How does a small protein grip a surface that is greasy in the middle and polar around it? That is the problem posed by this site on ubiquinone biosynthesis O-methyltransferase from Acidithiobacillus, an enzyme of the pathway that makes ubiquinone. Most of the site is helical. Leucines and aromatic rings offer themselves to oily side chains, while nearby amides, an acid and a base ask for hydrogen bonds and suitable charge. The binder is a nanobody. Every structure and every verdict below is a model's computed opinion, not a laboratory measurement.

Target (the sequence may be one domain of the enzyme): MKIPMNRIKAAIRKTPLFGPLKWLAALLGRSSYPLSFSHTLPAEPFIDRAIARIGKNPDPARREEEFYSYFSEIWAEGYEKGLTQQYTAYLPYIPKRSDLPFLDIGCGAGEFIQFLSANGIRAQGIDSNSKEVARAKEYGLEVNQADALAFLQEQHACFSGISMLEVIEHLPPESLVSLLSSIFKSLAPGGVLLLETINIKHPLAFHSFYCDPTHTRPVPSDLLVFLLQWQGFTCVQVIYTNPVAFSYQQRADPSRAYFSYAVLGIKPTLSI
Starting nanobody: EVQLVESGGGLVQAGGSLRLSCVASGITFGDGLNAWYRQPPGNERDWVATIGAGYTNYADSVKGRFTVSRDNAKNTLYLQMNSLEPEDTATYYCWDLKHRIWGQGTLVTVSS

Computed backbone of the complex, before any changes:
């Protein structure tokens, strides 16, 4: 089947792609900066920058093992700058005095666990990555290697709170509902759930999200709020963190001004 | 190259006061999370006090008696310890969350 080229060109001109381009052109047209049809930029020297920050070249025999060490250095500066402020924003919602420990799922080397401990909160963690678990144990932290879903299936009402910080974007999308069910069962009555991920309402979020090849799909905050409420969590709230300087949209809709969000929910106490 | 150095420990009578200092080199405290821990003889290391961005926090056993502060111009963390009791006897450690490092500790002995 062959379609005439003039009909193909007409279809392309009617696509939504040209709408956003027209909007951008109108915005730039209010300035005295004409936009060239094309623009070529040198590629960012990502590998050279990662090598300079680490201080050594990758070992050719261990490139697969070393990939994420070099990859994460490209973005580590931005991540590290906001981390303590994010944790501080969560602190008022975390039970400080509990007979039961707080659990950090996907804890990595245990940075959040150490933050909680330095604020008087009993905390432990799990992570599927054996190297991260070994690192956390070197810091003296109570961390075990485990798969999140498999671990939670064996738990019942034994945690004062559960967190997953920058984890759900790595999980199979189809596992989210069963994960939330297992978390709900694992929390003690009155226990707190905290889930943090990238905020795709931020205009730059899609590019940044897909720069990490281990990300599966973004989880919109409205979906996560609904799923928590559906599961039976109460007092559901959204906490936005990591503000990124931006246009007037930040002042009109603060949910678009922040690079990260966390959804907080409470397991009800048993009642009448 | 990166290290934390505590000072100001010593022997003091019950009811007395001491001020501990922790000077950082190779890093900057800034608005990060810094803490004091203590290890009583023969016991585990216990959290004492924390200073973060715009807040402080204290263990219940020291609240009202100890004050943590930070002078970023001098890159120094402080612990003011008042109304000292014999159970405050411990080696006190300075800690930095970002770099996951400890100082060498300074011994505080409170005699009755």
């Amino acid at each position: 089947m062959k379609i005439p080229m003039n009909r193909i060109k007409a279809a392309i001109r009617k696509t939504p792609l040209f709408g956003p381009l027209k909007w951008l052109a109108a915005l730039l047209g209010r300035s005295s900066y004409p936009l060239s049809f094309s623009h070529t930029l040198p590629a960012e020297p990502f590998i050279d920058r990662a090598i300079a920050r680490i201080g050594k070249n990758p070992d050719p025999a261990r490139r697969e093992e070393e990939f994420y060490s070099y990859f994460s250095e490209i973005w580590a500066e931005g991540y590290e700058k906001g981390l303590t402020q994010q944790y501080t924003a969560y602190l008022p919602y975390i039970p400080k005095r509990s007979d039961l420990p707080f659990l950090d799922i996907g804890c990595g080397a245990g940075e959040f666990i150490q933050f909680l401990s330095a604020n008087g909160i009993r905390a432990q963690g799990i992570d599927s990555n054996s190297k991260e678990v070994a690192r956390a144990k070197e810091y003296g932290l109570e961390v075990n290697q485990a798969d999140a879903l498999a671990f939670l299936q064996e738990q019942h009402a034994c945690f004062s709170g559960i967190s997953m910080l920058e984890v759900i974007e790595h999980l199979p999308p189809e596992s989210l509902v069963s994960l939330l069910s297992s978390i709900f069962k694992s929390l003690a009555p009155g226990g707190v759930l905290l889930l943090e991920t990238i905020n795709i309402k931020h205009p730059l979020a899609f590019h940044s999200f897909y720069c990490d090849p281990t990300h599966t799909r973004p989880v919109p905050s409205d979906l996560l709020v609904f799923l928590l409420q559906w599961q039976g969590f109460t007092c559901v709230q959204v906490i936005y963190t990591n503000p990124v300087a931006f246009s007037y949209q930040q002042r009109a809709d603060p949910s678009r001004a922040y690079f990260s969000y966390a959804v907080l929910g409470i397991k009800p106490t048993l009642s009448i | 190259e990166v290290q934390l150095v505590e000072s100001g420990g010593g022997l003091v009578q019950a009811g007395g006061s001491l001020r501990l200092s922790c000077v950082a080199s190779g890093i900057t405290f800034g608005d990060g999370l810094n803490a004091w821990y203590r290890q009583p003889p023969g016991n585990e290391r216990d959290w004492v006090a924390t200073i973060g961005a715009g807040y402080t926090n204290y263990a219940d056993s020291v609240k009202g008696r100890f004050t943590v502060s930070r002078d970023n111009a001098k890159n120094t963390l402080y612990l003011q310890m008042n109304s000292l009791e014999p159970e405050d006897t411990a080696t006190y450690y300075c800690w930095d969350l970002k770099h996951r490092i400890w100082g060498q500790g300074t011994l505080v002995t409170v005699s009755s």

Residues are numbered sequentially along each chain, not by an antibody scheme. In the starting model, the binder's Leu33, Trp95 and Leu97 lie against the target's Phe115 and Gln114. Binder Trp47 and Thr50 hydrogen-bond to the backbone of target Ala118, Tyr55 and Asn57 reach Asn119, and Arg100 sits near Glu111. This design is the first incumbent.

Round 1: R100Y

Problem: Arg100, in CDR3, hydrogen-bonds to the target's Gln114 and to the backbone of Ala109, and lies against Glu111 and Tyr139. Can a tyrosine do its work?

Solution: Predicted affinity falls sharply, and the incumbent stays. The model cannot place Tyr100 reliably, so there are no new contacts to read. A likely reason is charge: tyrosine has no positive charge to offer Glu111.

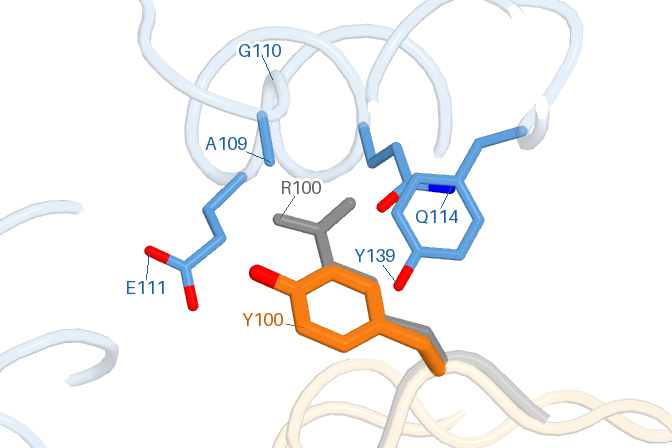
R100Y laid onto the earlier design's pose, with the old side chain gray, the new one orange and target residues Ala109, Gly110, Glu111, Gln114 and Tyr139 blue. These views use one predicted model apiece and draw its polar contacts as dashes; the text counts only contacts that most of the models share.

Round 2: N57R/L97F

Problem: Asn57, in CDR2, hydrogen-bonds to target Asn119, and Leu97, in CDR3, rests on Phe115. What happens if both side chains grow?

Solution: The pair is a much poorer predicted binder and is dropped. Arg57 keeps Asn119 and Phe97 adds Tyr87, but the whole pose shifts. Tyr55 loses Thr88 and Leu91, and Arg100 loses its packing against Gln114. The added bulk may force that shift, though neither mutation can be blamed alone.

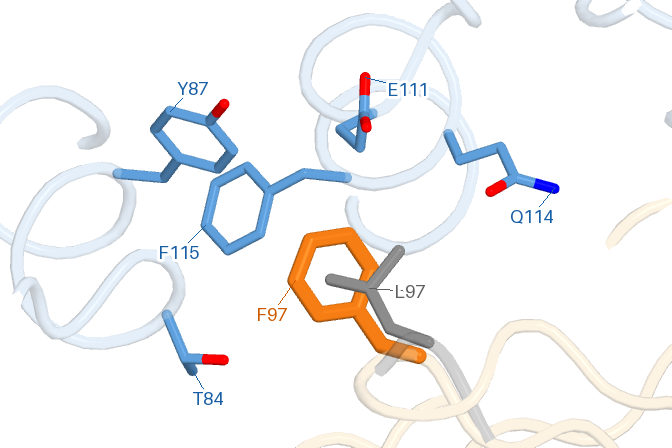
L97F beside target residues Thr84, Tyr87, Glu111, Gln114 and Phe115.

Round 3: N57R/K98P

Problem: Arginine again replaces Asn57 and its hydrogen bond to Asn119. Beside it, proline replaces Lys98, a CDR3 residue that only grazes target Glu80. Does the pair suit the site?

Solution: The model ranks it far worse, and the incumbent stands. Neither new side chain is placed with confidence, so the contacts cannot say which mutation does the harm.

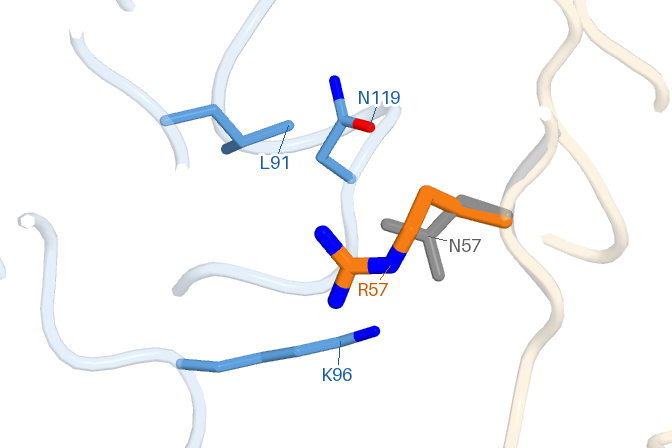
N57R laid onto the earlier design's pose, near target residues Leu91, Lys96 and Asn119.

Round 4: K98P

Problem: Now proline stands alone at position 98, where lysine had its slight touch on Glu80. How much can so peripheral a residue matter?

Solution: A great deal, it seems: K98P is much less likely to bind, by the model, and is not kept. Pro98 has no dependable position. Proline stiffens a backbone, and this loop, with Leu97 next door, may not tolerate that.

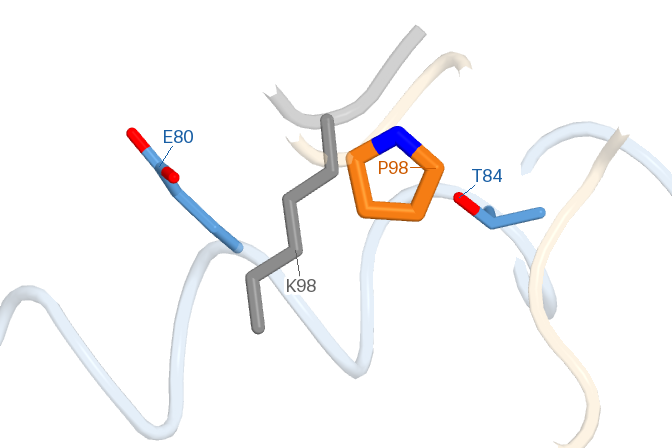
K98P near target residues Glu80 and Thr84.

Round 5: G52N/K98P

Problem: Gly52, in CDR2, has no steady contact with the target. Can an asparagine there, with its polar amide, change the picture for Pro98 in place of Lys98?

Solution: The double mutant is expected to be a far weaker binder, and the incumbent remains. Neither residue is placed reliably. K98P alone already gives a large loss, so this round says little about Asn52.

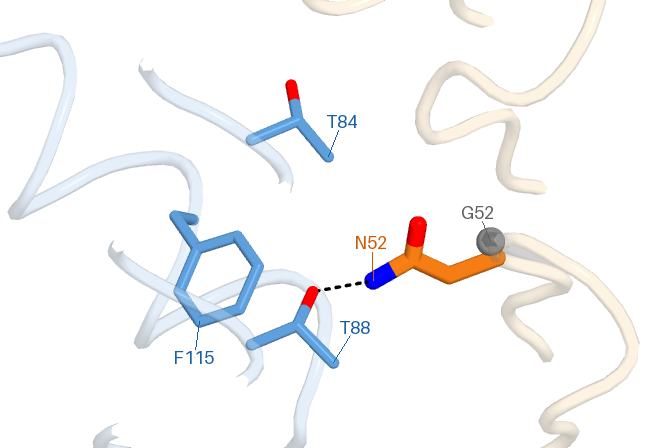
G52N near target residues Thr84, Thr88 and Phe115.

Round 6: G52N/N57R

Problem: Both mutations now fall in CDR2. Gly52 brings no steady contact to the exchange; Asn57 brings its hydrogen bond to Asn119. What does the trade yield?

Solution: Predicted affinity is about level, so the incumbent is retained. Asn52 hydrogen-bonds to target Thr88, Arg57 lies on Leu91 and Asn119, and binder Tyr37 gains a hydrogen bond to Ser117. Against that, Arg100 loses its packing on Gln114, and Arg57 sits near Lys96, a like charge. Gains and costs plausibly cancel.

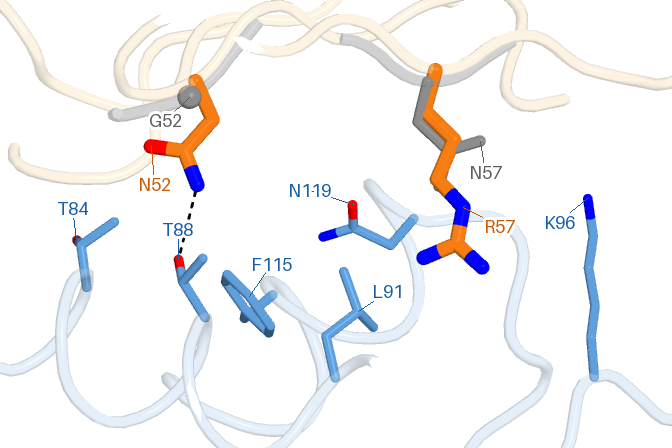
N57R/G52N among target residues Thr84, Thr88, Leu91, Lys96, Phe115 and Asn119.

Round 7: G52N/L97F

Problem: Suppose Asn52 is paired instead with a phenylalanine in place of Leu97, which rests on Phe115. Does a larger ring help the oily part of the interface?

Solution: The model ranks this pair level with the incumbent, which therefore stays. Phe97 spreads over Thr84, Tyr87, Glu111 and Phe115, as its size allows, and Asn52 again bonds to Thr88. But Asn57 loses its hydrogen bond to Asn119, and Arg100 its packing on Gln114, which may offset the gain.

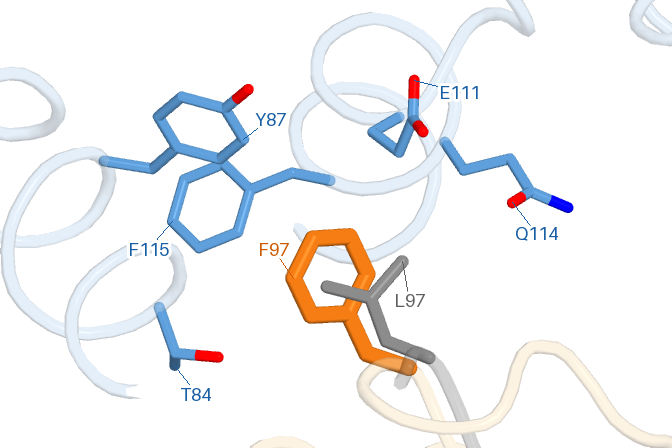
L97F among target residues Thr84, Tyr87, Glu111, Gln114 and Phe115.

Round 8: G52E/G54D

Problem: Gly52 and Gly54, both in CDR2, make no steady contact. What if each becomes an acid?

Solution: The double mutant is a much poorer predicted binder and goes no further. Neither acid finds a trustworthy position. Two added negative charges with no evident basic partner may be costly, but the mutations are not separated here.

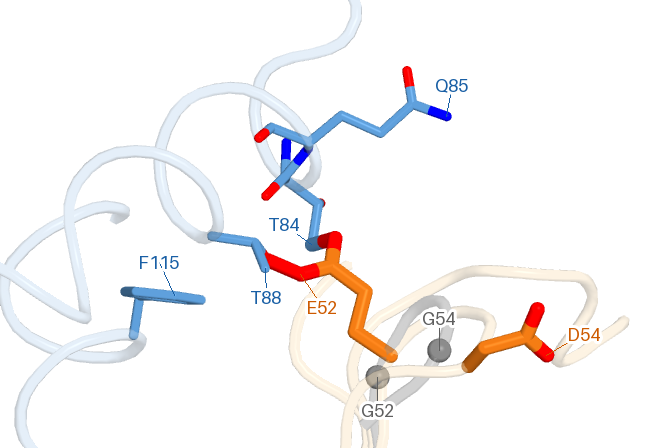
G52E/G54D near target residues Thr84, Gln85, Thr88 and Phe115.

Round 9: N57R

Problem: Arginine has replaced Asn57 only in company so far. Taken alone, is it worth the asparagine's hydrogen bond to Asn119?

Solution: It ranks worse, and the incumbent holds. Arg57 gains contact with Leu91 and Lys96 and hydrogen-bonds to the backbone of Asn119. The likely cost is charge, since arginine and Lys96 are both positive.

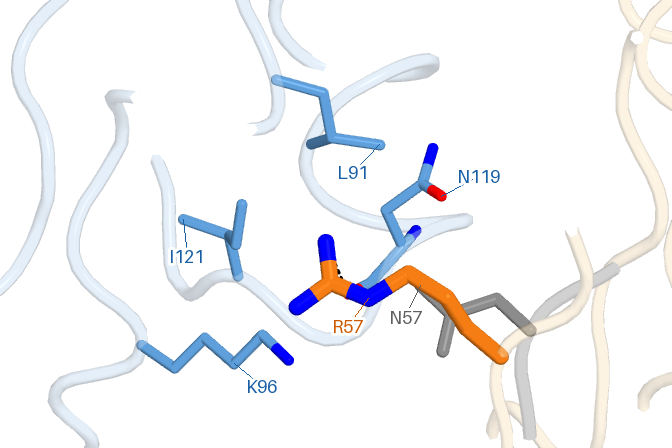
N57R near target residues Leu91, Lys96, Asn119 and Ile121.

Round 10: G52N

Problem: Asn52 also gets its solo test, in place of a glycine without steady contacts. Is one more polar group an advantage?

Solution: Predicted affinity drops steeply, and G52N is set aside. Asn52 does hydrogen-bond to Thr88, so the contacts do not explain the loss.

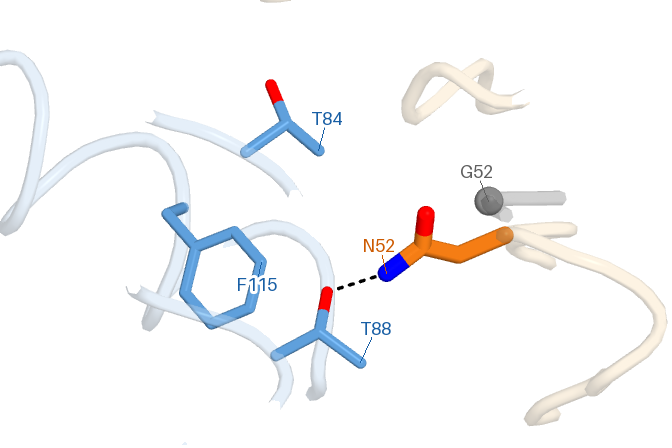
G52N near target residues Thr84, Thr88 and Phe115.

Round 11: L97F/K98P

Problem: Two neighbors in CDR3 change together: Leu97, which rests on Phe115, and Lys98, which grazes Glu80. How do a larger ring and a stiffer backbone behave side by side?

Solution: The pair ranks better and becomes the incumbent, carrying Phe97 and Pro98 forward. Phe97 now reaches Leu83, Thr84, Tyr87, Glu111 and Phe115; Pro98 only brushes Leu83 and Thr84. Trp95 adds Ala118 and Arg100 adds Ala109, though Arg100 also nears the like-charged Arg135. The broad oily contact of Phe97 probably helps, but L97F has no solo test.

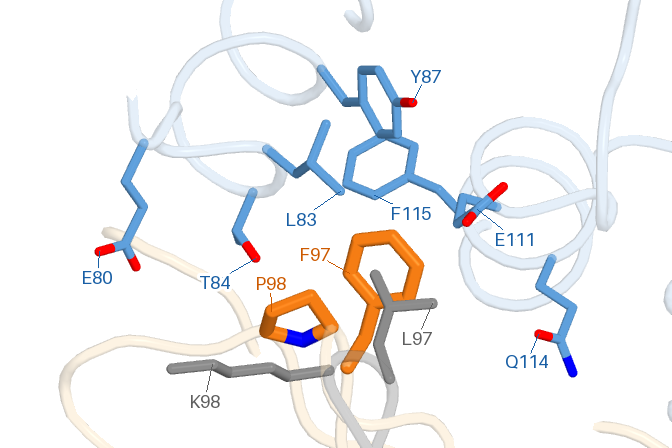
L97F/K98P among target residues Glu80, Leu83, Thr84, Tyr87, Glu111, Gln114 and Phe115.

Round 12: L33F

Problem: On the new incumbent, Leu33, in CDR1, also rests on Phe115. Would a second phenylalanine serve as well?

Solution: L33F is expected to be a far weaker binder and is rejected. Phe33 still meets Phe115, but Arg100 loses its packing on Ala109 and Gln114. The bulkier ring may crowd the interface.

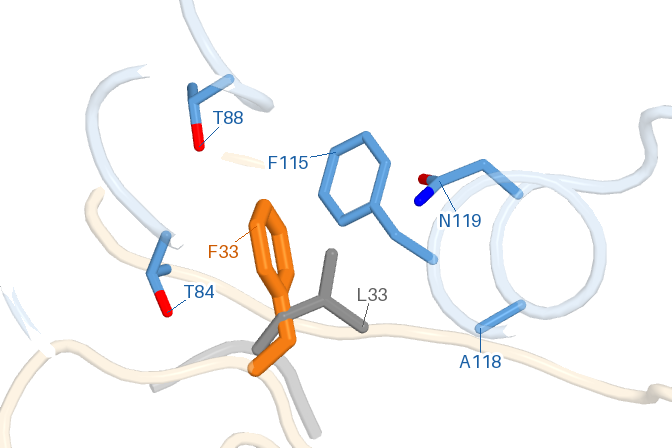
L33F near target residues Thr84, Thr88, Phe115, Ala118 and Asn119.

Round 13: Y55T

Problem: Tyr55, in CDR2, lies on Leu91 and Asn119 and hydrogen-bonds to Asn119. Can the smaller threonine, which keeps a hydroxyl, stand in?

Solution: It is less likely to bind, by the model, so Tyr55 stays. Thr55 has no steady contact. Ala53 gains Thr88, but Arg100 loses its packing on Ala109 and Gln114, while also leaving Arg135. Threonine is probably too small to cover what the ring covers.

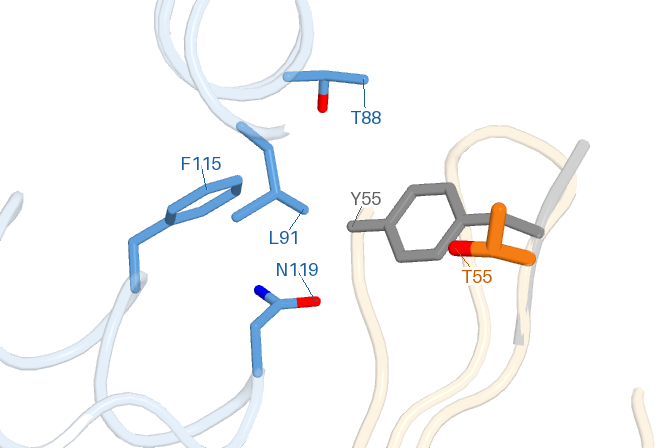
Y55T near target residues Thr88, Leu91, Phe115 and Asn119.

Round 14: N57R

Problem: Arginine returns to position 57, now beside Phe97 and Pro98. Here Asn57 hydrogen-bonds to both Lys96 and Asn119. Does the new setting change the answer?

Solution: Predicted affinity rises, and N57R joins the incumbent. Arg57 lies on Leu91, Lys96 and Asn119 and hydrogen-bonds to the backbone of Asn119, still close to Lys96's like charge. These are the contacts it made in the original setting, so they do not explain the reversal.

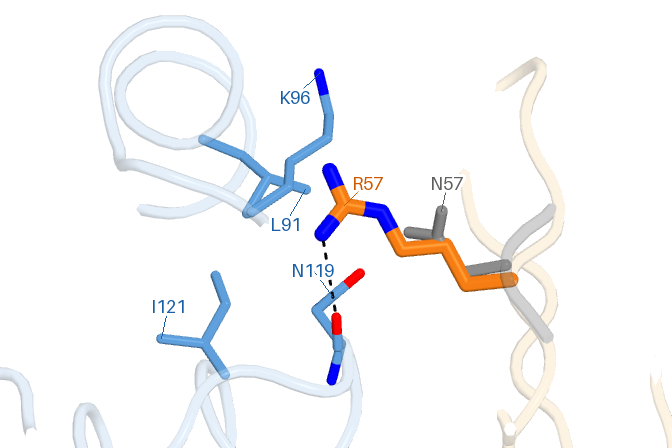
N57R near target residues Leu91, Lys96, Asn119 and Ile121.

The overall best is this last incumbent, with N57R, L97F and K98P; it ranks far better than the starting design.

Final nanobody: EVQLVESGGGLVQAGGSLRLSCVASGITFGDGLNAWYRQPPGNERDWVATIGAGYTRYADSVKGRFTVSRDNAKNTLYLQMNSLEPEDTATYYCWDFPHRIWGQGTLVTVSS

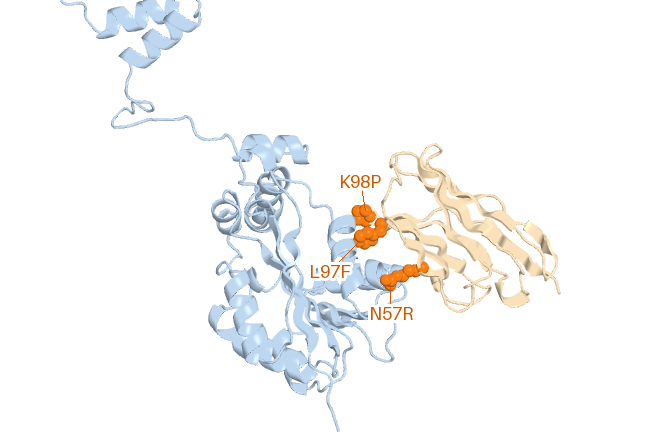
The whole final complex, target pale blue and binder pale orange, with the side chains that differ from the start as orange spheres.

What does this target want from a binder? The predictions favor a broad aromatic at 97, over Leu83, Tyr87 and Phe115, joined to proline at 98; proline beside Leu97 fares badly. They favor leucine over phenylalanine at 33, and at 55 a tyrosine large enough to cover Leu91 and bond to Asn119. Position 100 seems to need arginine's positive charge near Glu111, though only tyrosine is tried against it. Trp47 and Thr50, never varied, hold the backbone of Ala118 throughout the final model.

Position 57 depends on its surroundings: arginine is favored with Phe97 and Pro98 together, but not in the original loop. Glycine remains the safer choice at 52, since asparagine alone ranks far worse and at best breaks even in company. Acids at 52 and 54 together are best avoided, though which one hurts is unknown. The broader lesson is to judge a mutation in its setting, because a new contact alone does not guarantee a better prediction.